# Changing a minibinder against an MSS4-like protein

A phenylalanine on a helix of the target lay against a cluster of binder side chains, forming the most distinctive feature of this site. The target was the guanine nucleotide exchange factor MSS4-like from Hydroidolina, and the binder was a 91-residue minibinder. All structures and binding outcomes here were computational estimates, and none was measured.

Target sequence: MAAGVVMEMNDQNIVCKICSSKILVKNTCKLLSDKKYDLPYMRGKDEQGNDLKDKVENLEKFWLVDDMFTFENVGFTKTLENIKYLICADCEVGPIGFQDLNEPSKPLYVAHSRVNYI

Starting binder sequence: MEEQFSFIKGLPPREQVEMFLFLLFQRYKQAARKDPKFADFAEVLKQAAQIAFKDREKGKKLMEIAKKYVNIAKYMAEAAQELKKLVEELQ

In silico complex, binder last:
């Protein structure tokens, strides 16, 4: 069981893909290698320019953040069905992840594939 | 703050107060990494945001004072830049 849930800390800074603003500093969050969530696509178009509005991406790898004050740079969308989506506070691109208000600790999850590493 | 955080205007009024304080905390946290003189204020903003997430009315009071601080800092920065430019022009 533990092999499917890897709790390794980030060994790189996590930054915005668009503006490179620092989102999380090294050694501040833990990787969940088998966390599944259907996250809306960022900014509505696929590689061919087709509109992705109302479509979700099936993602399975997230950084767990258990305290919102850990972030260097994060914004939140309007709460929808006890979910807040995360965005870059500087350029407002997103969603880069979500906060699940249904869970007691109200954890925050940053999608591994929607950020860059430095 | 006003143009860099345009998404705040799309939030319900109850969430705007806590988010303003939280985003201001993040800004001053980043500033404190470059200049430690901002560390104490960043900590105060963190505490203000924590209070605002629990009690919106207390958060409103804290937000008004934080806005006053930001306005004062903005005026100081503008005056410093104006002085610098005039000195350069008069040399």
């Amino acid at each position: 069981m533990a092999a499917g849930v890897v709790m390794e800390m980030n060994d790189q800074n996590i930054v915005c893909k668009i503006c490179s603003s620092k989102i999380l500093v090294k050694n501040t969050c833990k990787l969940l290698s088998d966390k599944k969530y259907d996250l809306p696509y960022m900014r509505g178009k696929d590689e061919q320019g087709n509109d992705l509005k109302d479509k979700v991406e099936n993602l399975e790898k997230f950084w767990l953040v258990d305290d919102m004050f850990t972030f260097e740079n994060v914004g939140f969308t309007k709460t929808l069905e006890n979910i807040k989506y995360l965005i870059c506070a500087d350029c407002e691109v997103g969603p880069i992840g979500f906060q699940d208000l249904n869970e007691p600790s109200k954890p925050l999850y940053v999608a591994h594939s929607r950020v860059n590493y430095i | 703050m006003e143009e860099q955080f345009s998404f705040i205007k799309g939030l319900p009024p109850r969430e705007q107060v806590e988010m303003f304080l939280f985003l201001l905390f993040q800004r001053y946290k980043q500033a404190a990494r470059k200049d430690p003189k901002f560390a104490d204020f960043a900590e105060v903003l963190k505490q203000a945001a924590q209070i605002a997430f629990k009690d919106r009315e207390k958060g409103k009071k804290l937000m008004e004072i934080a806005k006053k601080y930001v306005n004062i800092a903005k005026y100081m920065a503008e005056a410093a830049q104006e002085l610098k430019k005039l000195v350069e022009e008069l040399q």

That phenylalanine, target F69, touched binder F22 and F25 on helix 2 and K46, A49, Q50 and F53 on helix 3. Helix 2 also ran along the target from E72 to T79, while the binder's N-terminal segment reached target I87, A89 and E92. Each trial changed binder residues in the incumbent, the best design so far, and was compared with it.

Trial 1. K74Y changed a binder loop residue that had no stable contact with the target. The change was predicted to be strongly deleterious. Tyrosine made no stable contact either, but the binder shifted: its S6 lost its hydrogen bonds to target E92, and its F7 moved from target G75 to F76. The effect was presumably indirect, and the local contacts did not explain it.

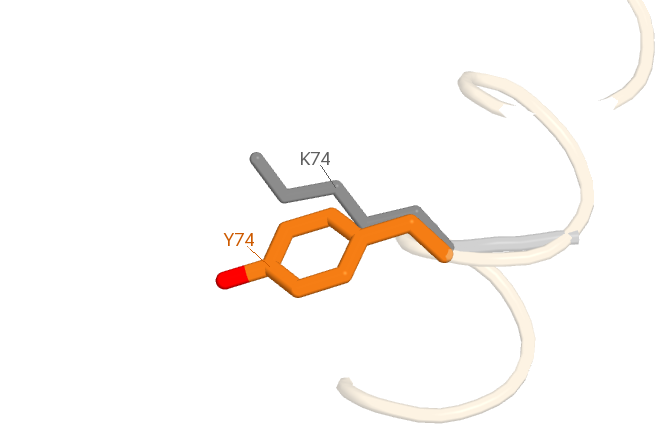
K74Y, with the old binder laid onto the new pose and no target residue close enough to draw; close-ups show old side chains in gray, new ones in orange and target residues in blue. Throughout, dashed lines are the polar contacts of just the one model drawn; only those that persist from model to model count as bonds in the text.

Trial 2. S6Y and K29H came together. S6, on helix 1, had hydrogen-bonded to target E92, while K29, on helix 2, had bonded to the backbone of target F69, T70 and F71 and formed a salt bridge with E72. The variant was a poorer predicted binder. Y6 merely packed against E92, and H29 made only a hydrogen bond to E72. Histidine probably lacked the reach and charge to engage that backbone, though either change could have been responsible.

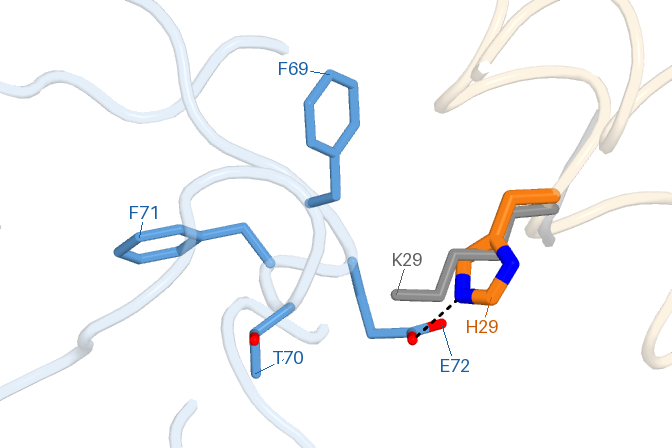
K29H with target F69, T70, F71 and E72.

Trial 3. R33S removed a helix 2 arginine that had formed a salt bridge with target E72. The modelled interface improved, and this design became the incumbent. Serine had no lasting target contact, but binder Q26 gained a hydrogen bond to the backbone of target N73. With binder K29 already pairing with E72, the arginine may have been redundant, and its removal may have let helix 2 settle.

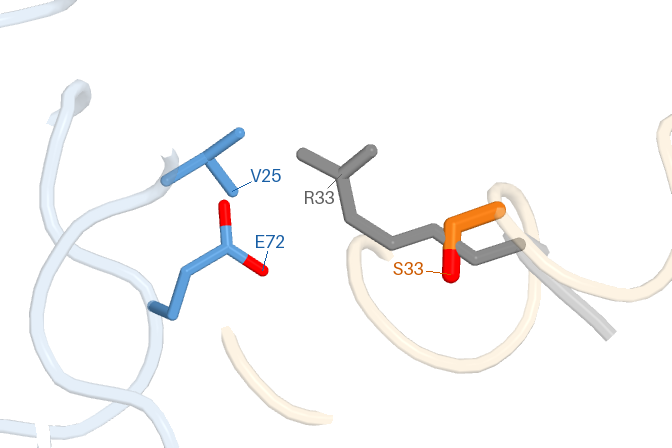
R33S with target V25 and E72.

Trial 4. P12M replaced a loop proline that grazed target K78, and F53N replaced a helix 3 phenylalanine resting on target M68. The pair was predicted to be neutral, so the incumbent stayed. Neither new residue held a contact, suggesting that both original contacts were peripheral.

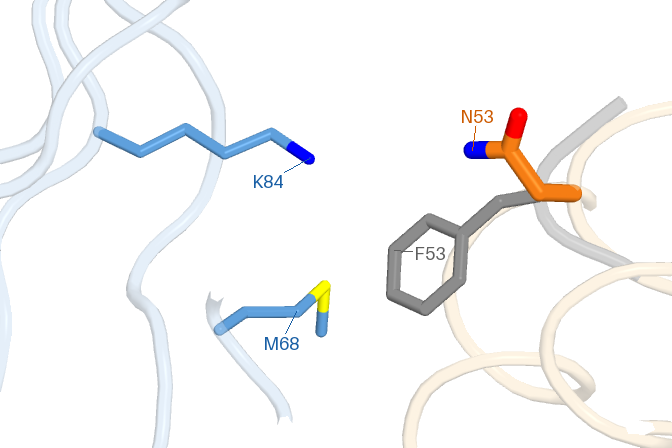
F53N with target M68 and K84.

Trial 5. F22M was paired with Q50W. F22 had packed against target M68, F69, V74 and F76, and Q50 against F69. The modelled interface deteriorated sharply. M22 kept M68 and F69 but lost V74 and F76, while W50 touched M68 and F69. A flexible methionine plausibly filled this hydrophobic patch less well than a ring, although the bulky tryptophan could also have hurt.

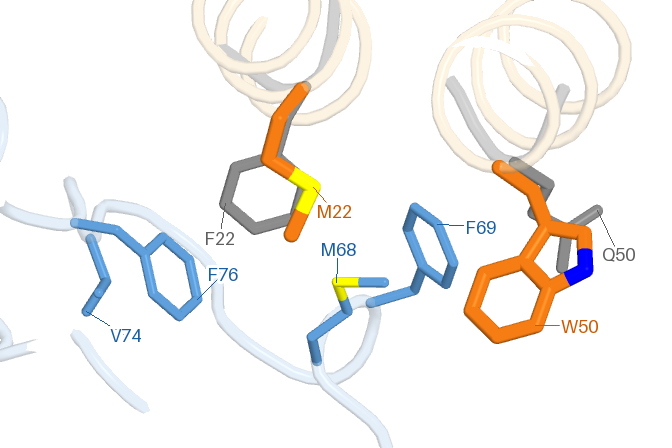
F22M and Q50W with target M68, F69, V74 and F76.

Trial 6. F5L altered an N-terminal loop residue touching target A89, and Q50Y altered the glutamine beside target F69. Together they were predicted to be very harmful. No reliable binding pose emerged, so there were no new contacts to interpret, and this trial alone could not separate the changes.

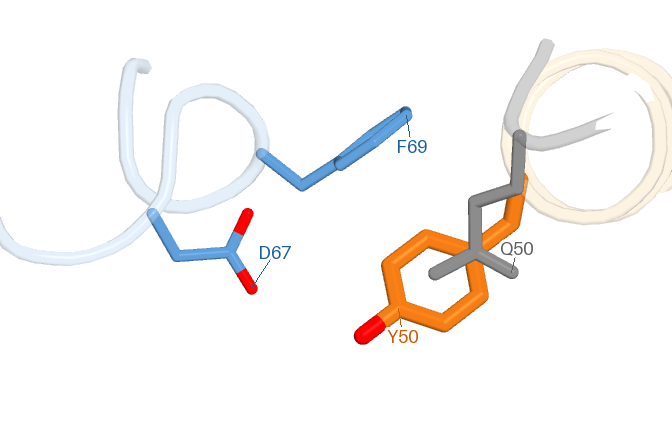
Q50Y with target D67 and F69.

Trial 7. S6M and E15F put hydrophobic side chains in place of polar ones. S6 had hydrogen-bonded to target E92, and E15, on helix 2, to target T79. This was predicted to diminish binding greatly. The replacements only brushed those partners, and binder L11 lost target K78. The missing hydrogen bonds were a likely cause, with each position's share unknown.

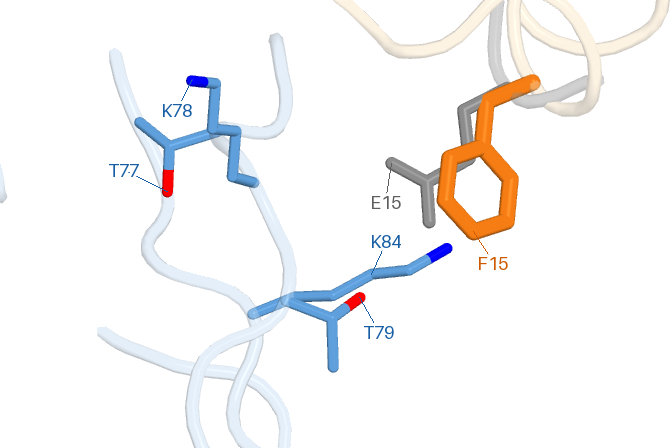
E15F with target T77, K78, T79 and K84.

Trial 8. S6K changed only the serine that bonded to target E92. It was predicted to be harmless, though no advance, and was not kept. Lysine preserved the backbone hydrogen bond but formed no salt bridge. Serine's hydroxyl therefore seemed dispensable, at least when the backbone bond survived.

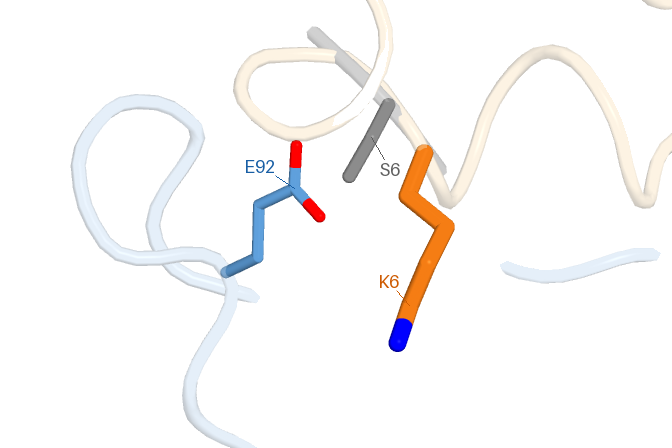
S6K with target E92.

Trial 9. E15H replaced the hydrogen-bond partner of target T79, while F25Y added a hydroxyl to a ring packed against target F69. The result was a much poorer predicted binder, with no trustworthy pose. Losing the carboxylate or pushing a hydroxyl into a nonpolar contact could each have been costly, but no contacts were available to decide.

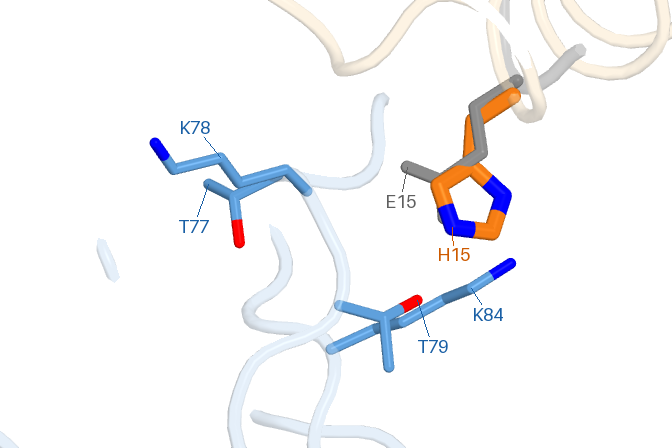
E15H, laid onto the earlier design's pose, with target T77, K78, T79 and K84.

Trial 10. F5L now came alone, removing the ring that touched target A89. The change was predicted to be severely deleterious. Leucine held no contact and the pose shifted, with binder S6 losing target E92 and binder F7 leaving G75 for F76 and T77. The ring may have helped position the N-terminal segment. F5L could thus have accounted for trial 6, leaving the effect of Q50Y unresolved.

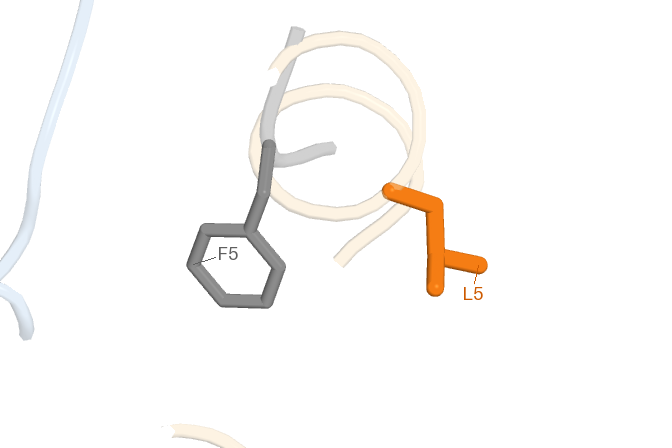
F5L, with the old binder laid onto the new pose and no target residue close enough to draw.

Trial 11. Q26N shortened a helix 2 glutamine that packed against target E72 and N73 and hydrogen-bonded to the backbone of N73 and V74. The modelled interface deteriorated. Asparagine retained only the packing against E72. Its amide has the same chemistry but is one methylene shorter, which apparently left the target backbone out of reach.

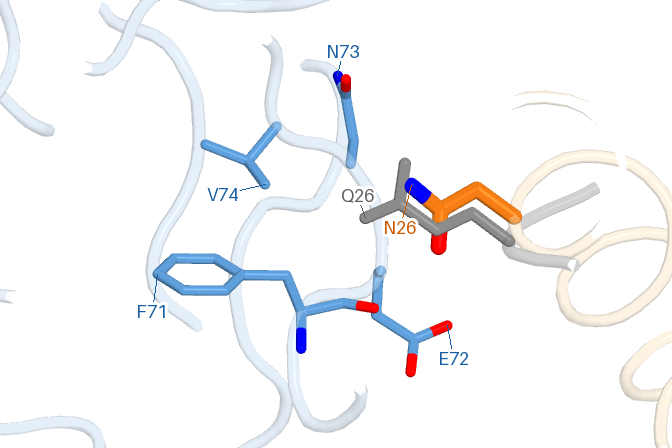
Q26N with target F71, E72, N73 and V74.

Trial 12. M19F changed a helix 2 methionine lying on target G75 and F76, and F53I changed the ring on target M68. The combination was predicted to be harmful. F19 touched M68, F76 and K84 but left G75, while I53 kept M68. Since position 53 had seemed tolerant in trial 4, suspicion fell on the rigid ring at 19, without proof.

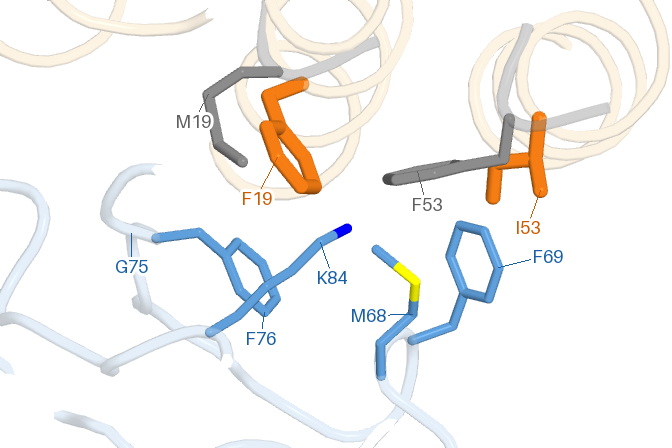
M19F and F53I with target M68, F69, G75, F76 and K84.

Trial 13. L11F enlarged a loop leucine touching target T77 and K78, and E15Q removed the charge from the partner of target T79. Binding was predicted to diminish markedly. F11 added a contact with F76, but Q15 lost T79 and barely reached K78. Binder S6 and Q26 also lost backbone hydrogen bonds to target E92 and N73, respectively. The extra packing evidently did not make up for the lost polar contacts.

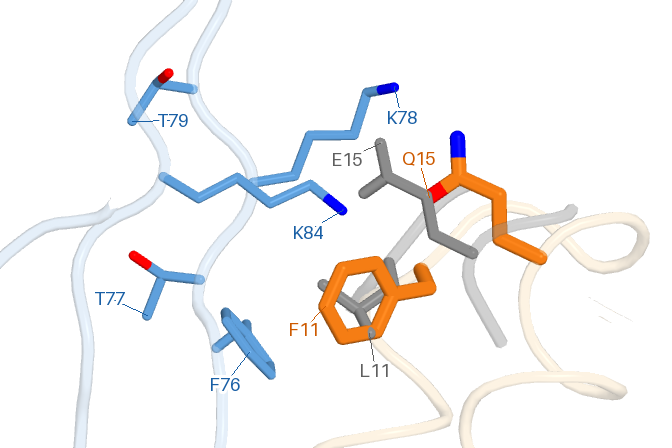
L11F and E15Q with target F76, T77, K78, T79 and K84.

Trial 14. L11I reshaped the leucine on target T77 and K78, while Q26M removed the amide bonded to the backbone of target N73 and V74. This gave a poorer predicted binder. I11 just grazed F76, and M26 packed against F71, N73 and V74 without hydrogen bonds. The pose shifted, giving binder E15 a salt bridge with target K84 but parting binder S6 from target E92. Either change could have loosened the original alignment.

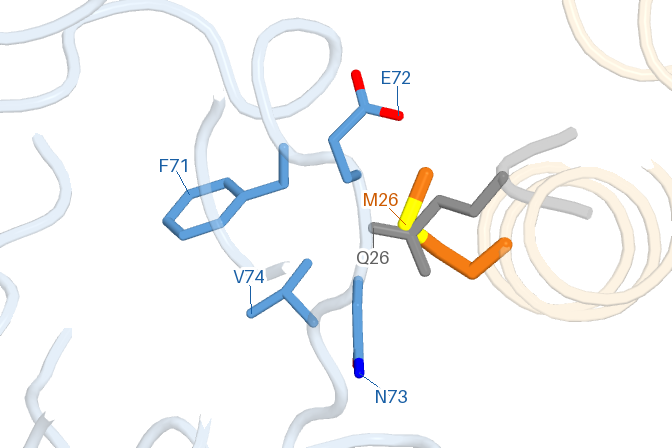
Q26M with target F71, E72, N73 and V74.

Trial 15. P12A, at the proline skimming target K78, accompanied Q26N, at the glutamine bonded to target N73 and V74. The pair was predicted to be strongly deleterious. A12 held no contact, N26 again touched only E72, and binder F22 lost target F76. The drop exceeded that for Q26N alone, hinting that alanine added a cost in this setting, although position 12 had accepted methionine in trial 4.

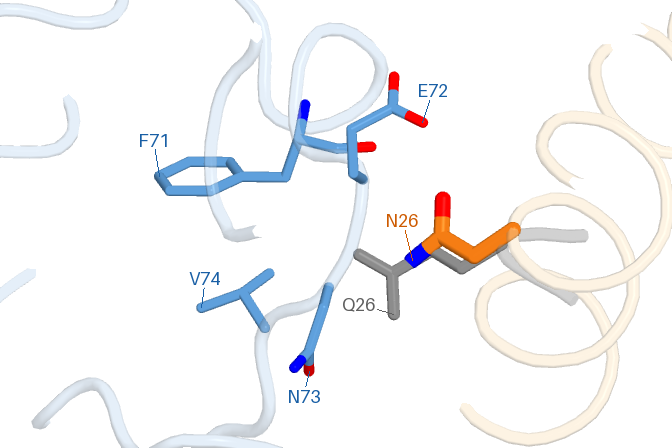
Q26N with target F71, E72, N73 and V74.

Trial 16. E15R reversed the charge of the residue bonded to target T79, and M19F replaced the methionine on target G75 and F76. The changes were predicted to be highly harmful, and no dependable pose was found. Arginine may have been repelled by nearby target K78 and K84, but M19F could have contributed too.

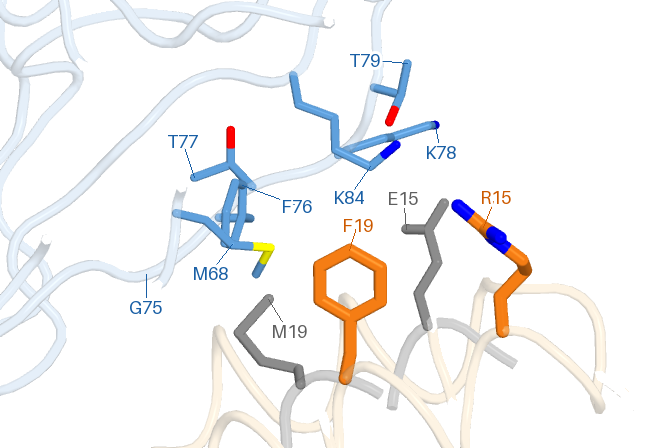
M19F and E15R with target M68, G75, F76, T77, K78, T79 and K84.

Trial 17. M19Q replaced that same methionine on target G75 and F76, while M63Y changed a helix 4 residue with no stable target contact. The pair was predicted to boost binding, and both entered the incumbent. Q19 still packed against F76 and now hydrogen-bonded to its backbone, though binder L11 lost target T77. Y63 stayed off the interface. Glutamine, similar to methionine in length, plausibly suited the exposed strand backbone, but its contribution was not isolated.

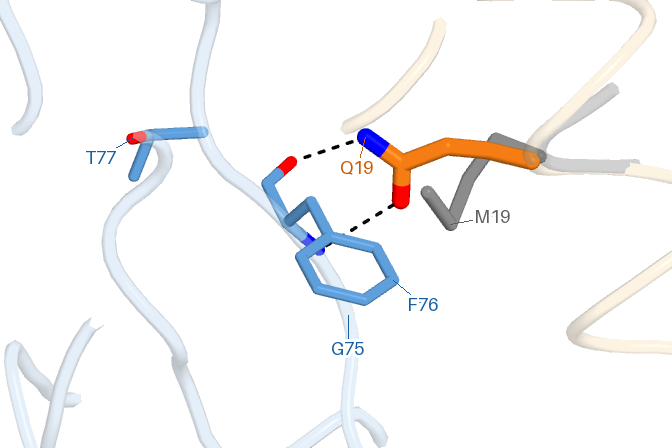
M19Q with target G75, F76 and T77.

Trial 18. D40E, on helix 3, and M76S, in a binder loop, changed residues without lasting target contacts. They were predicted to be beneficial and were carried forward together. Neither replacement gained a stable contact, so the interface offered no explanation. An effect on the binder's own fold was possible.

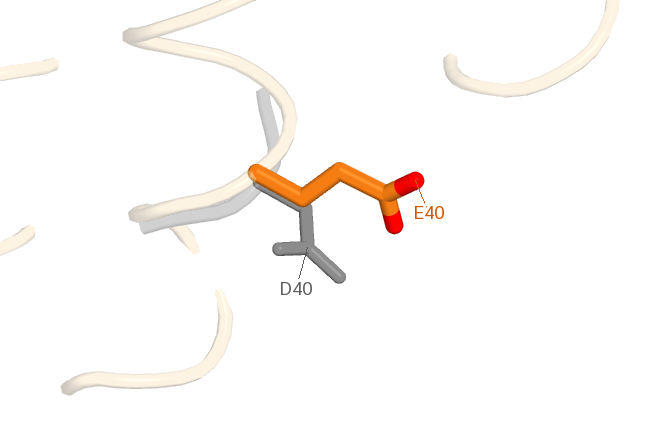
D40E, with no target residue close enough to draw.

Trial 19. Q26Y put an aromatic ring in place of the glutamine bonded to the backbone of target N73 and V74. The modelled interface deteriorated badly. Tyrosine still packed against E72 and N73 and reached target D90 with a hydrogen bond, but the backbone bonds disappeared. Binder K29 also lost its bonds to the backbone of target F69, T70 and F71. The bulky ring probably disturbed this whole polar network.

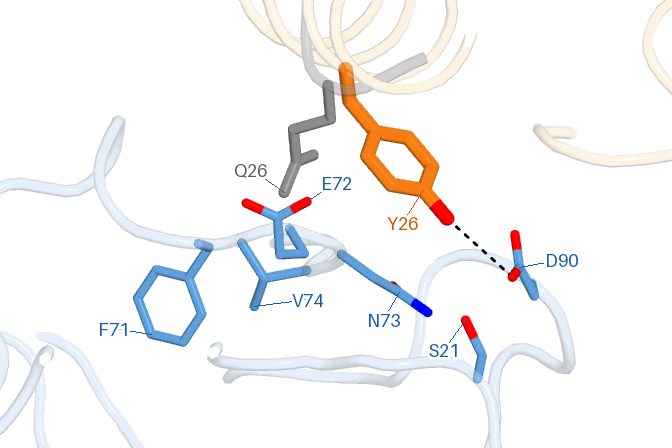
Q26Y with target S21, F71, E72, N73, V74 and D90.

The best design overall came from trial 18 and carried M19Q, R33S, D40E, M63Y and M76S. It was a far better predicted binder than the start, with a confidently modelled interface.

Final binder sequence: MEEQFSFIKGLPPREQVEQFLFLLFQRYKQAASKDPKFAEFAEVLKQAAQIAFKDREKGKKLYEIAKKYVNIAKYSAEAAQELKKLVEELQ

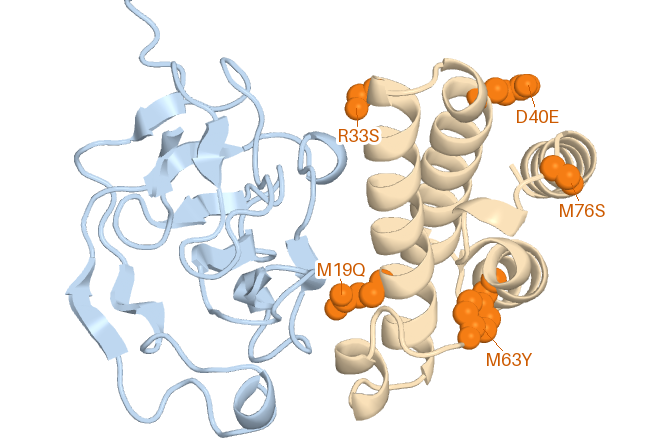
The final complex, with the target in pale blue, the binder in pale orange and side chains that differ from the start as orange spheres.

For this target, the predictions favored hydrophobic packing bordered by hydrogen bonds to exposed backbone. Binder F22 covered target M68, F69, V74 and F76, with F25 and helix 3 enclosing F69, while binder F7 lay on target G75, I87 and E92. Along helix 2, the favored polar residues were glutamate at 15 for target T79, glutamine at 19 for the F76 backbone, glutamine at 26 for the N73 and V74 backbone, and lysine at 29 for E72 and the backbone of F69 to F71. The case for Q26 was firmest, since positions 15, 19, 22, 25 and 29 were only changed in pairs.

The predictions also favored serine over arginine at binder position 33, accepted serine or lysine at 6, and suggested some freedom at 53. They argued against shortening Q26 or making it aromatic, trading hydrogen bonds for hydrophobic bulk, and introducing F5L or K74Y, both of which shifted the modelled pose although neither residue contacted the target in the final design.